Client: The target is a GapR-like DNA-binding domain-containing protein from Alphaproteobacteria: MTDMTDTVGVAGDRIRSIIERVERLEEEIKDLMEAKKEVFAEAKGEGLDVKVLKEILKIRKQDKDERDEQETLLDVYLRAMDAPSPAPIAVAA

The starting minibinder is: SEMRRDLRELIRRAEESQRNFREMLRELEEEGDPSDEEIEKKIKELLELLEELIKIAKQAAAMV

The two are predicted to dock like this:
């Protein structure tokens, strides 16, 4: 004997599973968009050229097997912006 | 039934989300910014899940 509420039970579990995956993806998308905005806003506030940063990211995407080397380059560039300006005082001019 | 009403509301919300993310995807693709590629991929995955959810929810609503 099939109860009318029971006829949806199997579908309900499947629906709930998909809803959970949908909500997770929605949150991931939101987080990625916010993280991207924060990275570029911080870089711009520190004087970096956002066009240069985007070119570096494009290069990183082209070859994931070699991205460690490209990732290091980006990190060095960002750290150079935080470092005190190298003193050109050695130029004595 | 209350269950059928809940399923129809779920369908409505899923279809609304579909429209919103389709528009977002279209705008990102028009911009062509390489830094958005991962976001675009996840939106495409989400749209497929929403289509499946709507299909299953409609099937379940027809059974109640």
């Amino acid at each position: 004997m099939t109860d009318m509420t029971d006829t949806v039970g199997v579908a309900g579990d499947r629906i709930r599973s998909i809803i959970e995956r949908v909500e997770r993806l929605e949150e991931e998308i939101k987080d990625l968009m916010e993280a991207k905005k924060e990275v570029f806003a911080e870089a711009k506030g520190e004087g970096l050229d956002v066009k240069v940063l985007k070119e570096i990211l494009k290069i990183r995407k082209q070859d994931k097997d070699e991205r460690d080397e490209q990732e290091t380059l980006l990190d060095v560039y960002l750290r150079a912006m935080d470092a005190p300006s190298p003193a050109p005082i050695a130029v004595a001019a | 039934s209350e269950m059928r009403r809940d399923l129809r509301e779920l369908i409505r919300r899923a279809e609304e989300s579909q429209r919103n993310f389709r528009e977002m995807l279209r705008e990102l693709e028009e911009e062509g910014d390489p830094s958005d590629e991962e976001i675009e991929k996840k939106i495409k995955e989400l749209l497929e899940l929403l289509e499946e959810l709507i299909k299953i929810a409609k099937q379940a609503a027809a059974m109640v």

Where do they meet?

Consultant: Along the target's helices. The binder's second helix lays I39, I43, L46, L49, L50, L53 and I56 against a hydrophobic stripe running from target I15 to M33, and its first helix adds L10, F21 and M24. Binder E52 and K42 pair with target R14 and E28, while D33 and D36, around the binder's loop, meet target lysines. All structures and binding outcomes here are computed, not measured.

Client: With that design as the reference, what does I56->A do?

Consultant: Predicted binding is essentially unchanged. Isoleucine rests against target R14 and I15, which alanine only grazes. New contacts, from binder P34 to target K61 and binder M63 to target T7, may compensate.

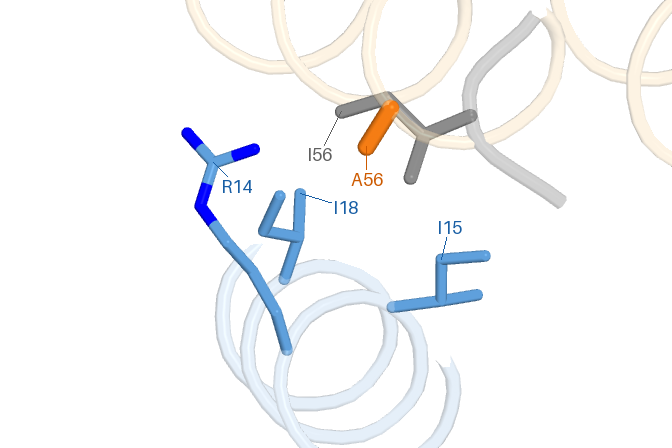
I56->A beside target R14, I15 and I18, with the old side chain gray, the new one orange and target residues blue. Only one of the repeated predictions is pictured each time, with dashes for its possible hydrogen bonds; the discussion ignores those that don't recur across predictions.

Client: And F21->M?

Consultant: It comes out level in the prediction. The ring lies against target E26 and I29, whereas methionine just brushes I29, so the ring's contribution seems modest.

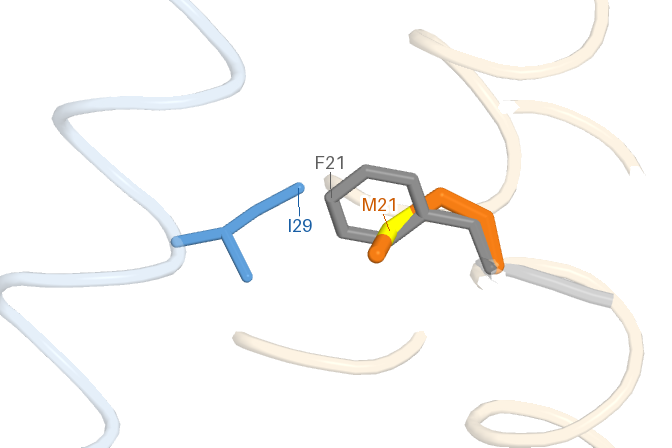
F21->M near target I29, with the old binder overlaid on the new pose.

Client: What about M63->S?

Consultant: That mutation is computed to be neutral. Neither side chain, near the binder's C-terminus, keeps a steady hold on the target.

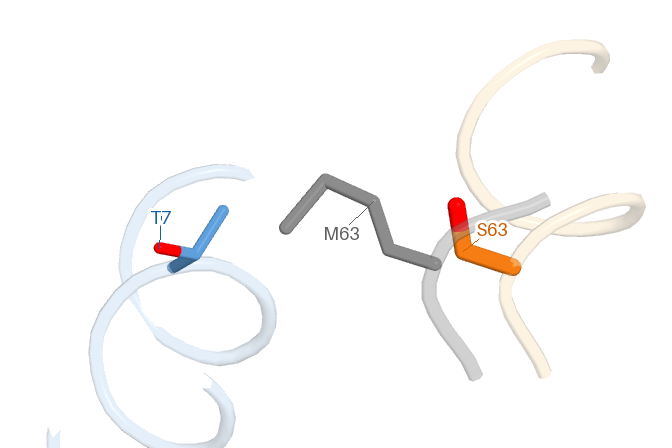
M63->S with target T7.

Client: How does L49->A fare?

Consultant: The mutant is predicted to bind about as well as the reference. Leucine touches target R21 and V22, and alanine keeps only R21. Binder E45 replaces K42 against target L25, and binder S17 loses its hydrogen bond to target E26. The contacts don't explain why these losses are tolerated.

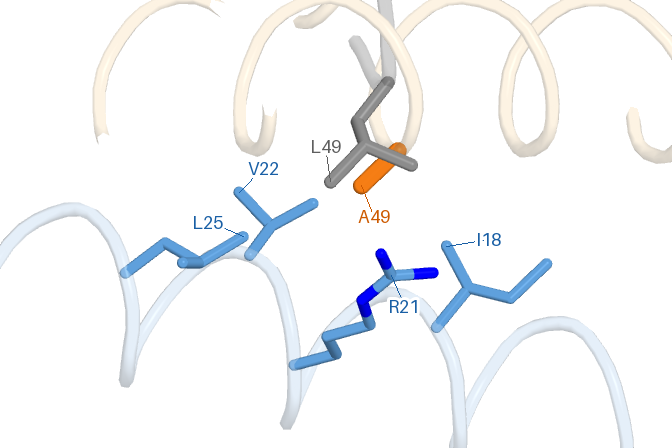
L49->A among target I18, R21, V22 and L25.

Client: And I43->W?

Consultant: It is predicted to weaken binding severely. Isoleucine sits against target I29, but with tryptophan no reliable binding arrangement emerges. The large indole probably cannot fit where the helices meet.

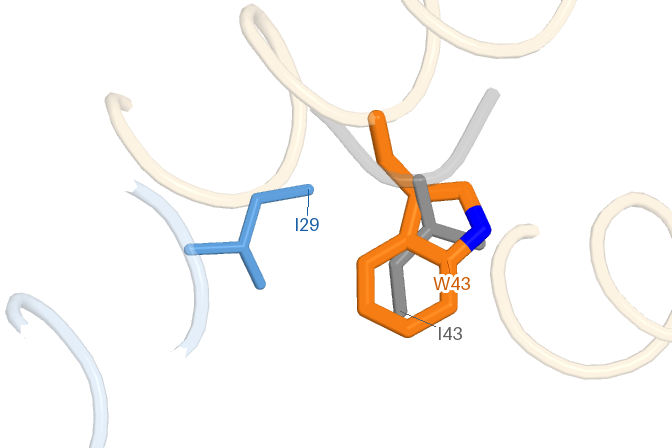
I43->W beside target I29.

Client: What happens with L7->I + I39->L?

Consultant: The pair comes out behind in the prediction. Position 7, in the first helix, loses its faint touch on target V8 and I15. Position 39 keeps target L32 and M33 and adds I29, and contacts appear elsewhere, including a salt bridge from binder E31 to target K54. These gains don't explain the decline. Altered side-chain branching may matter, but neither mutation can be singled out.

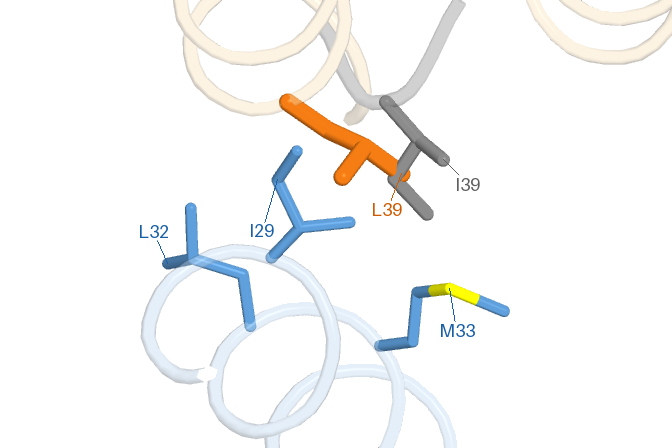
I39->L with target I29, L32 and M33.

Client: And D33->L, in the loop?

Consultant: This mutant is predicted to bind more tightly and becomes the reference. Aspartate forms salt bridges with target K36 and K54. Leucine instead nestles against F40, K54 and K58, while binder E31 takes over the bridges and binder L28 reaches target M33. Lysines have long hydrocarbon stems, so together with F40 they plausibly offer a greasy patch, leaving their charged tips available to a nearby acid.

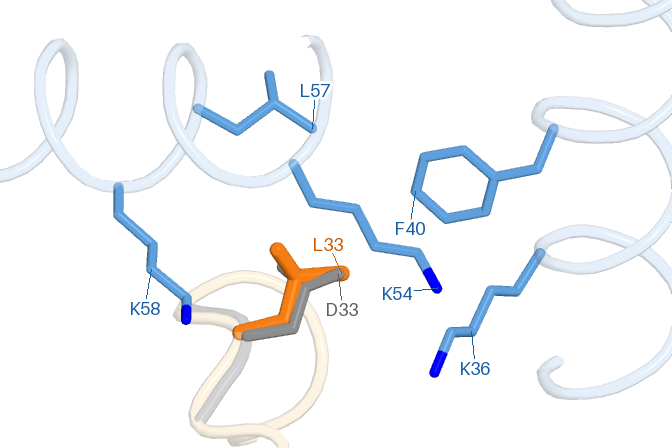
D33->L among target K36, F40, K54, L57 and K58, with the old binder overlaid on the new pose.

Client: What does E45->P + L53->H do on that background?

Consultant: It is computed to be strongly unfavorable. In the reference, E45 skims target L25, and L53 lies against I15, I18 and I19. The mutant finds no dependable placement. Proline could disrupt the second helix, and histidine puts a polar ring against hydrophobic residues, so either or both could be responsible.

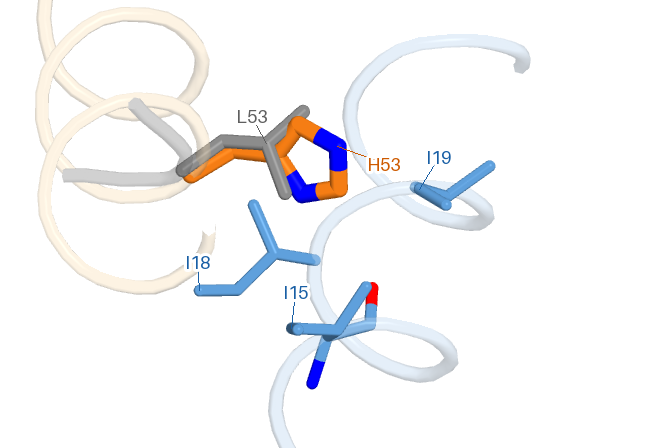
L53->H with target I15, I18 and I19, the mutant overlaid on the earlier design's pose.

Client: How about K55->Q?

Consultant: The prediction hardly moves. Neither residue engages the target consistently, so this charge on the second helix appears dispensable.

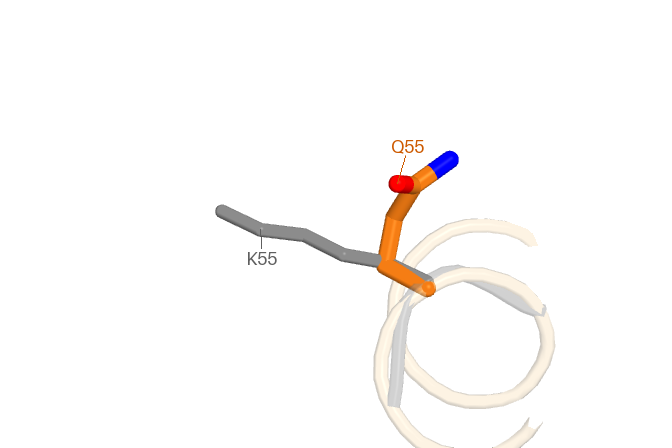
K55->Q with the old binder overlaid on the new pose and no target residue near enough to draw.

Client: And R13->E + S35->M?

Consultant: Together they are predicted to strengthen binding, and both join D33->L in the reference. Position 13, in the first helix, makes no lasting target contact either way. S35 has none in the preceding reference, but methionine reaches target K36 and F40, although binder E31 loses its bridge to K36. Fuller coverage of the greasy patch is a plausible cause, but the charge reversal at 13 may also contribute.

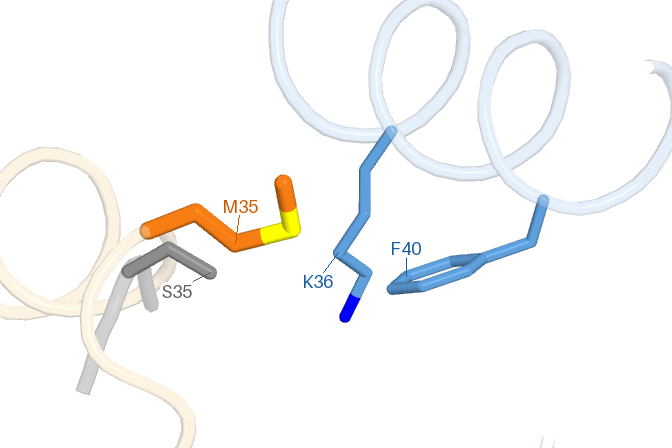
S35->M beside target K36 and F40.

Client: What about its neighbor, D36->W?

Consultant: That mutant is predicted to bind more weakly. Aspartate's salt bridge to target K36 gives way to plain contact with tryptophan, and binder K42 loses its packing against target E28. With E31 no longer pairing with K36, the charge at 36 may be worth more than extra bulk.

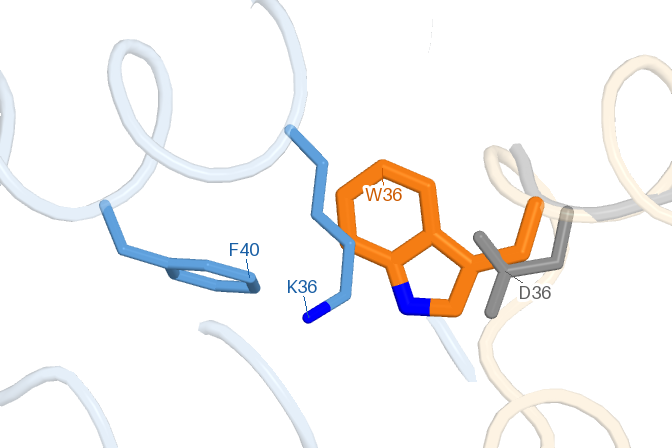
D36->W near target K36 and F40.

Client: And I43->V?

Consultant: It comes out even with the reference in the prediction. Valine preserves the contact with target I29, and binder E37 gains one with target K61. Given the tryptophan result, this position seems to accept slight trimming but not a large ring.

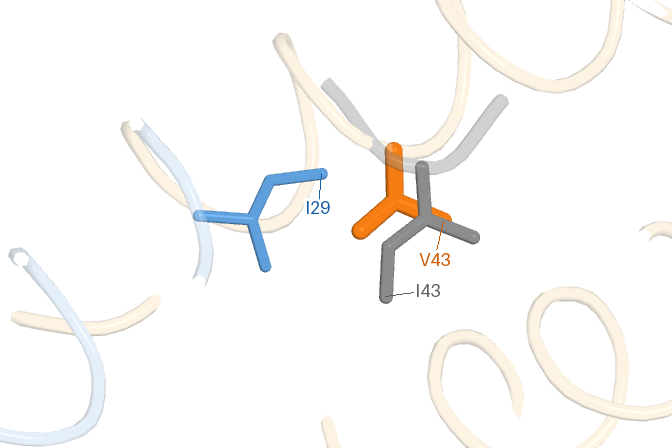
I43->V beside target I29.

Client: What does F21->Y do?

Consultant: Predicted binding holds steady. Tyrosine covers target E26 and I29 as phenylalanine does, and its hydroxyl brings no evident benefit.

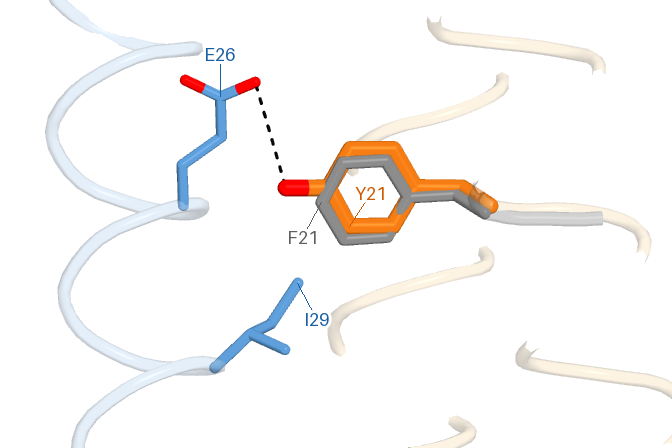
F21->Y with target E26 and I29.

Client: And A60->Q?

Consultant: It is computed to make little difference. Glutamine reaches target A11, where alanine has no regular contact, but this touch at the edge of the site seems to add little.

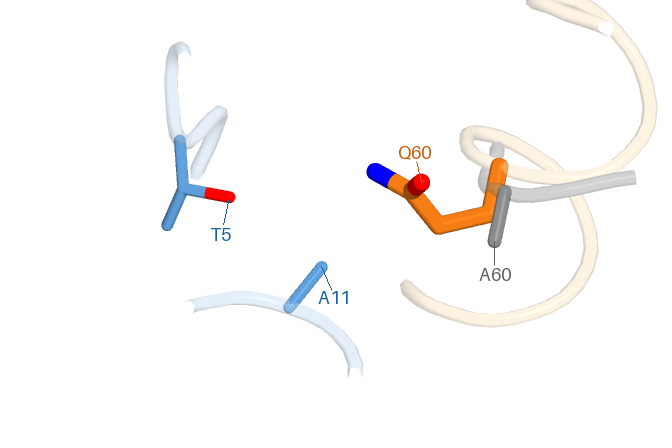
A60->Q near target T5 and A11.

Client: How does M24->L come out?

Consultant: Neither ahead nor behind in the prediction. In the current reference, methionine only grazes target I29, and leucine is similarly light against M33. Both appear marginal.

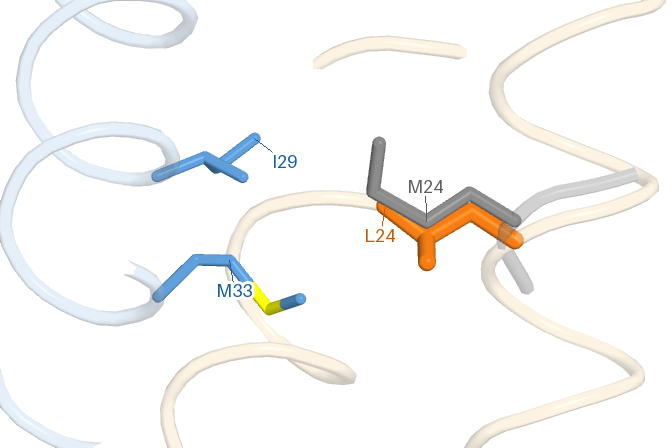
M24->L with target I29 and M33.

Client: And E38->V?

Consultant: No real change in binding is predicted. Glutamate leans on target L32, which the shorter valine scarcely reaches, so greater hydrophobicity apparently offers little here.

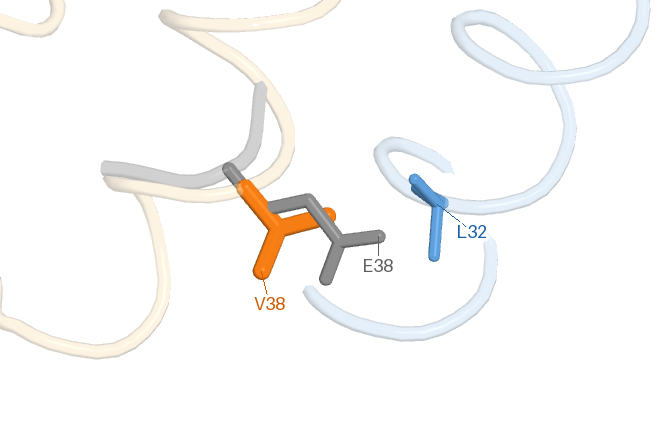
E38->V beside target L32.

Client: What about L7->G?

Consultant: The computed effect is negligible. Only a faint contact with target I15 disappears. That points toward I39->L as the trouble in the earlier pair, though the background and the substitution at 7 both differ.

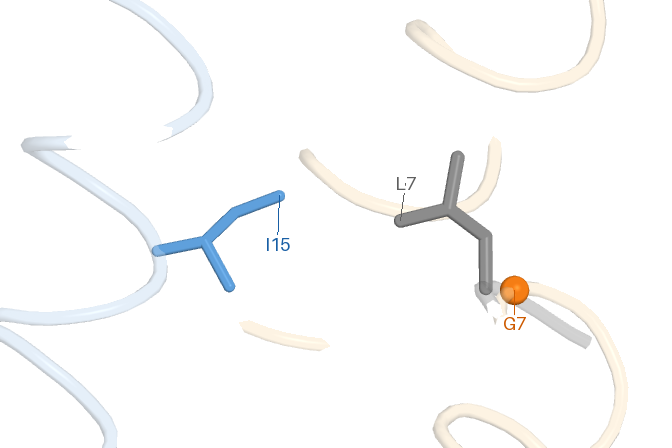
L7->G near target I15.

Client: Which design is best overall?

Consultant: The one carrying R13->E + D33->L + S35->M, which is predicted to bind more tightly than the start, with a confidently modeled interface: SEMRRDLRELIREAEESQRNFREMLRELEEEGLPMDEEIEKKIKELLELLEELIKIAKQAAAMV

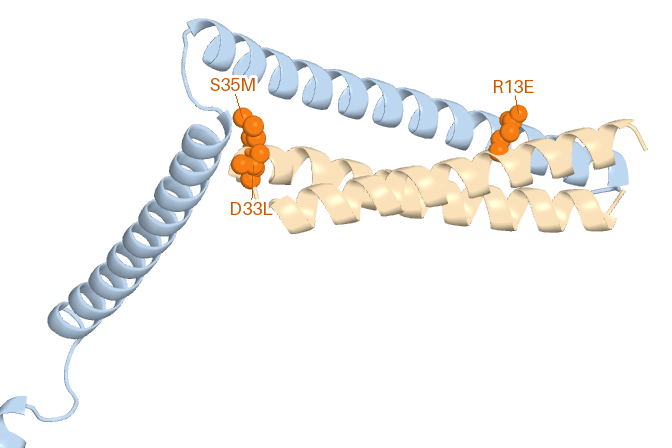
The final complex, with the target pale blue, the binder pale orange and the side chains that differ from the start as orange spheres.

Client: So what does this target want from a binder?

Consultant: The predictions favor an unbroken helix presenting aliphatic side chains at 39, 43, 46, 50 and 53 to the target's I15 to M33 stripe, flanked by binder K42 and E52 pairing with target E28 and R14. Several of those roles rest on modeled contacts alone. Around the loop, they favor leucine at 33 and probably methionine at 35 against target F40 and the lysine stems, with acidic residues at 31, 36 and 37 meeting target K54, K36 and K61. Binder positions 21, 49 and 56 each tolerate a smaller side chain, and 24, 38, 55, 60 and 63 appear forgiving. The predictions argue against a bulky ring at 43, trading the acid at 36 for tryptophan, combining isoleucine at 7 with leucine at 39, and combining proline at 45 with histidine at 53.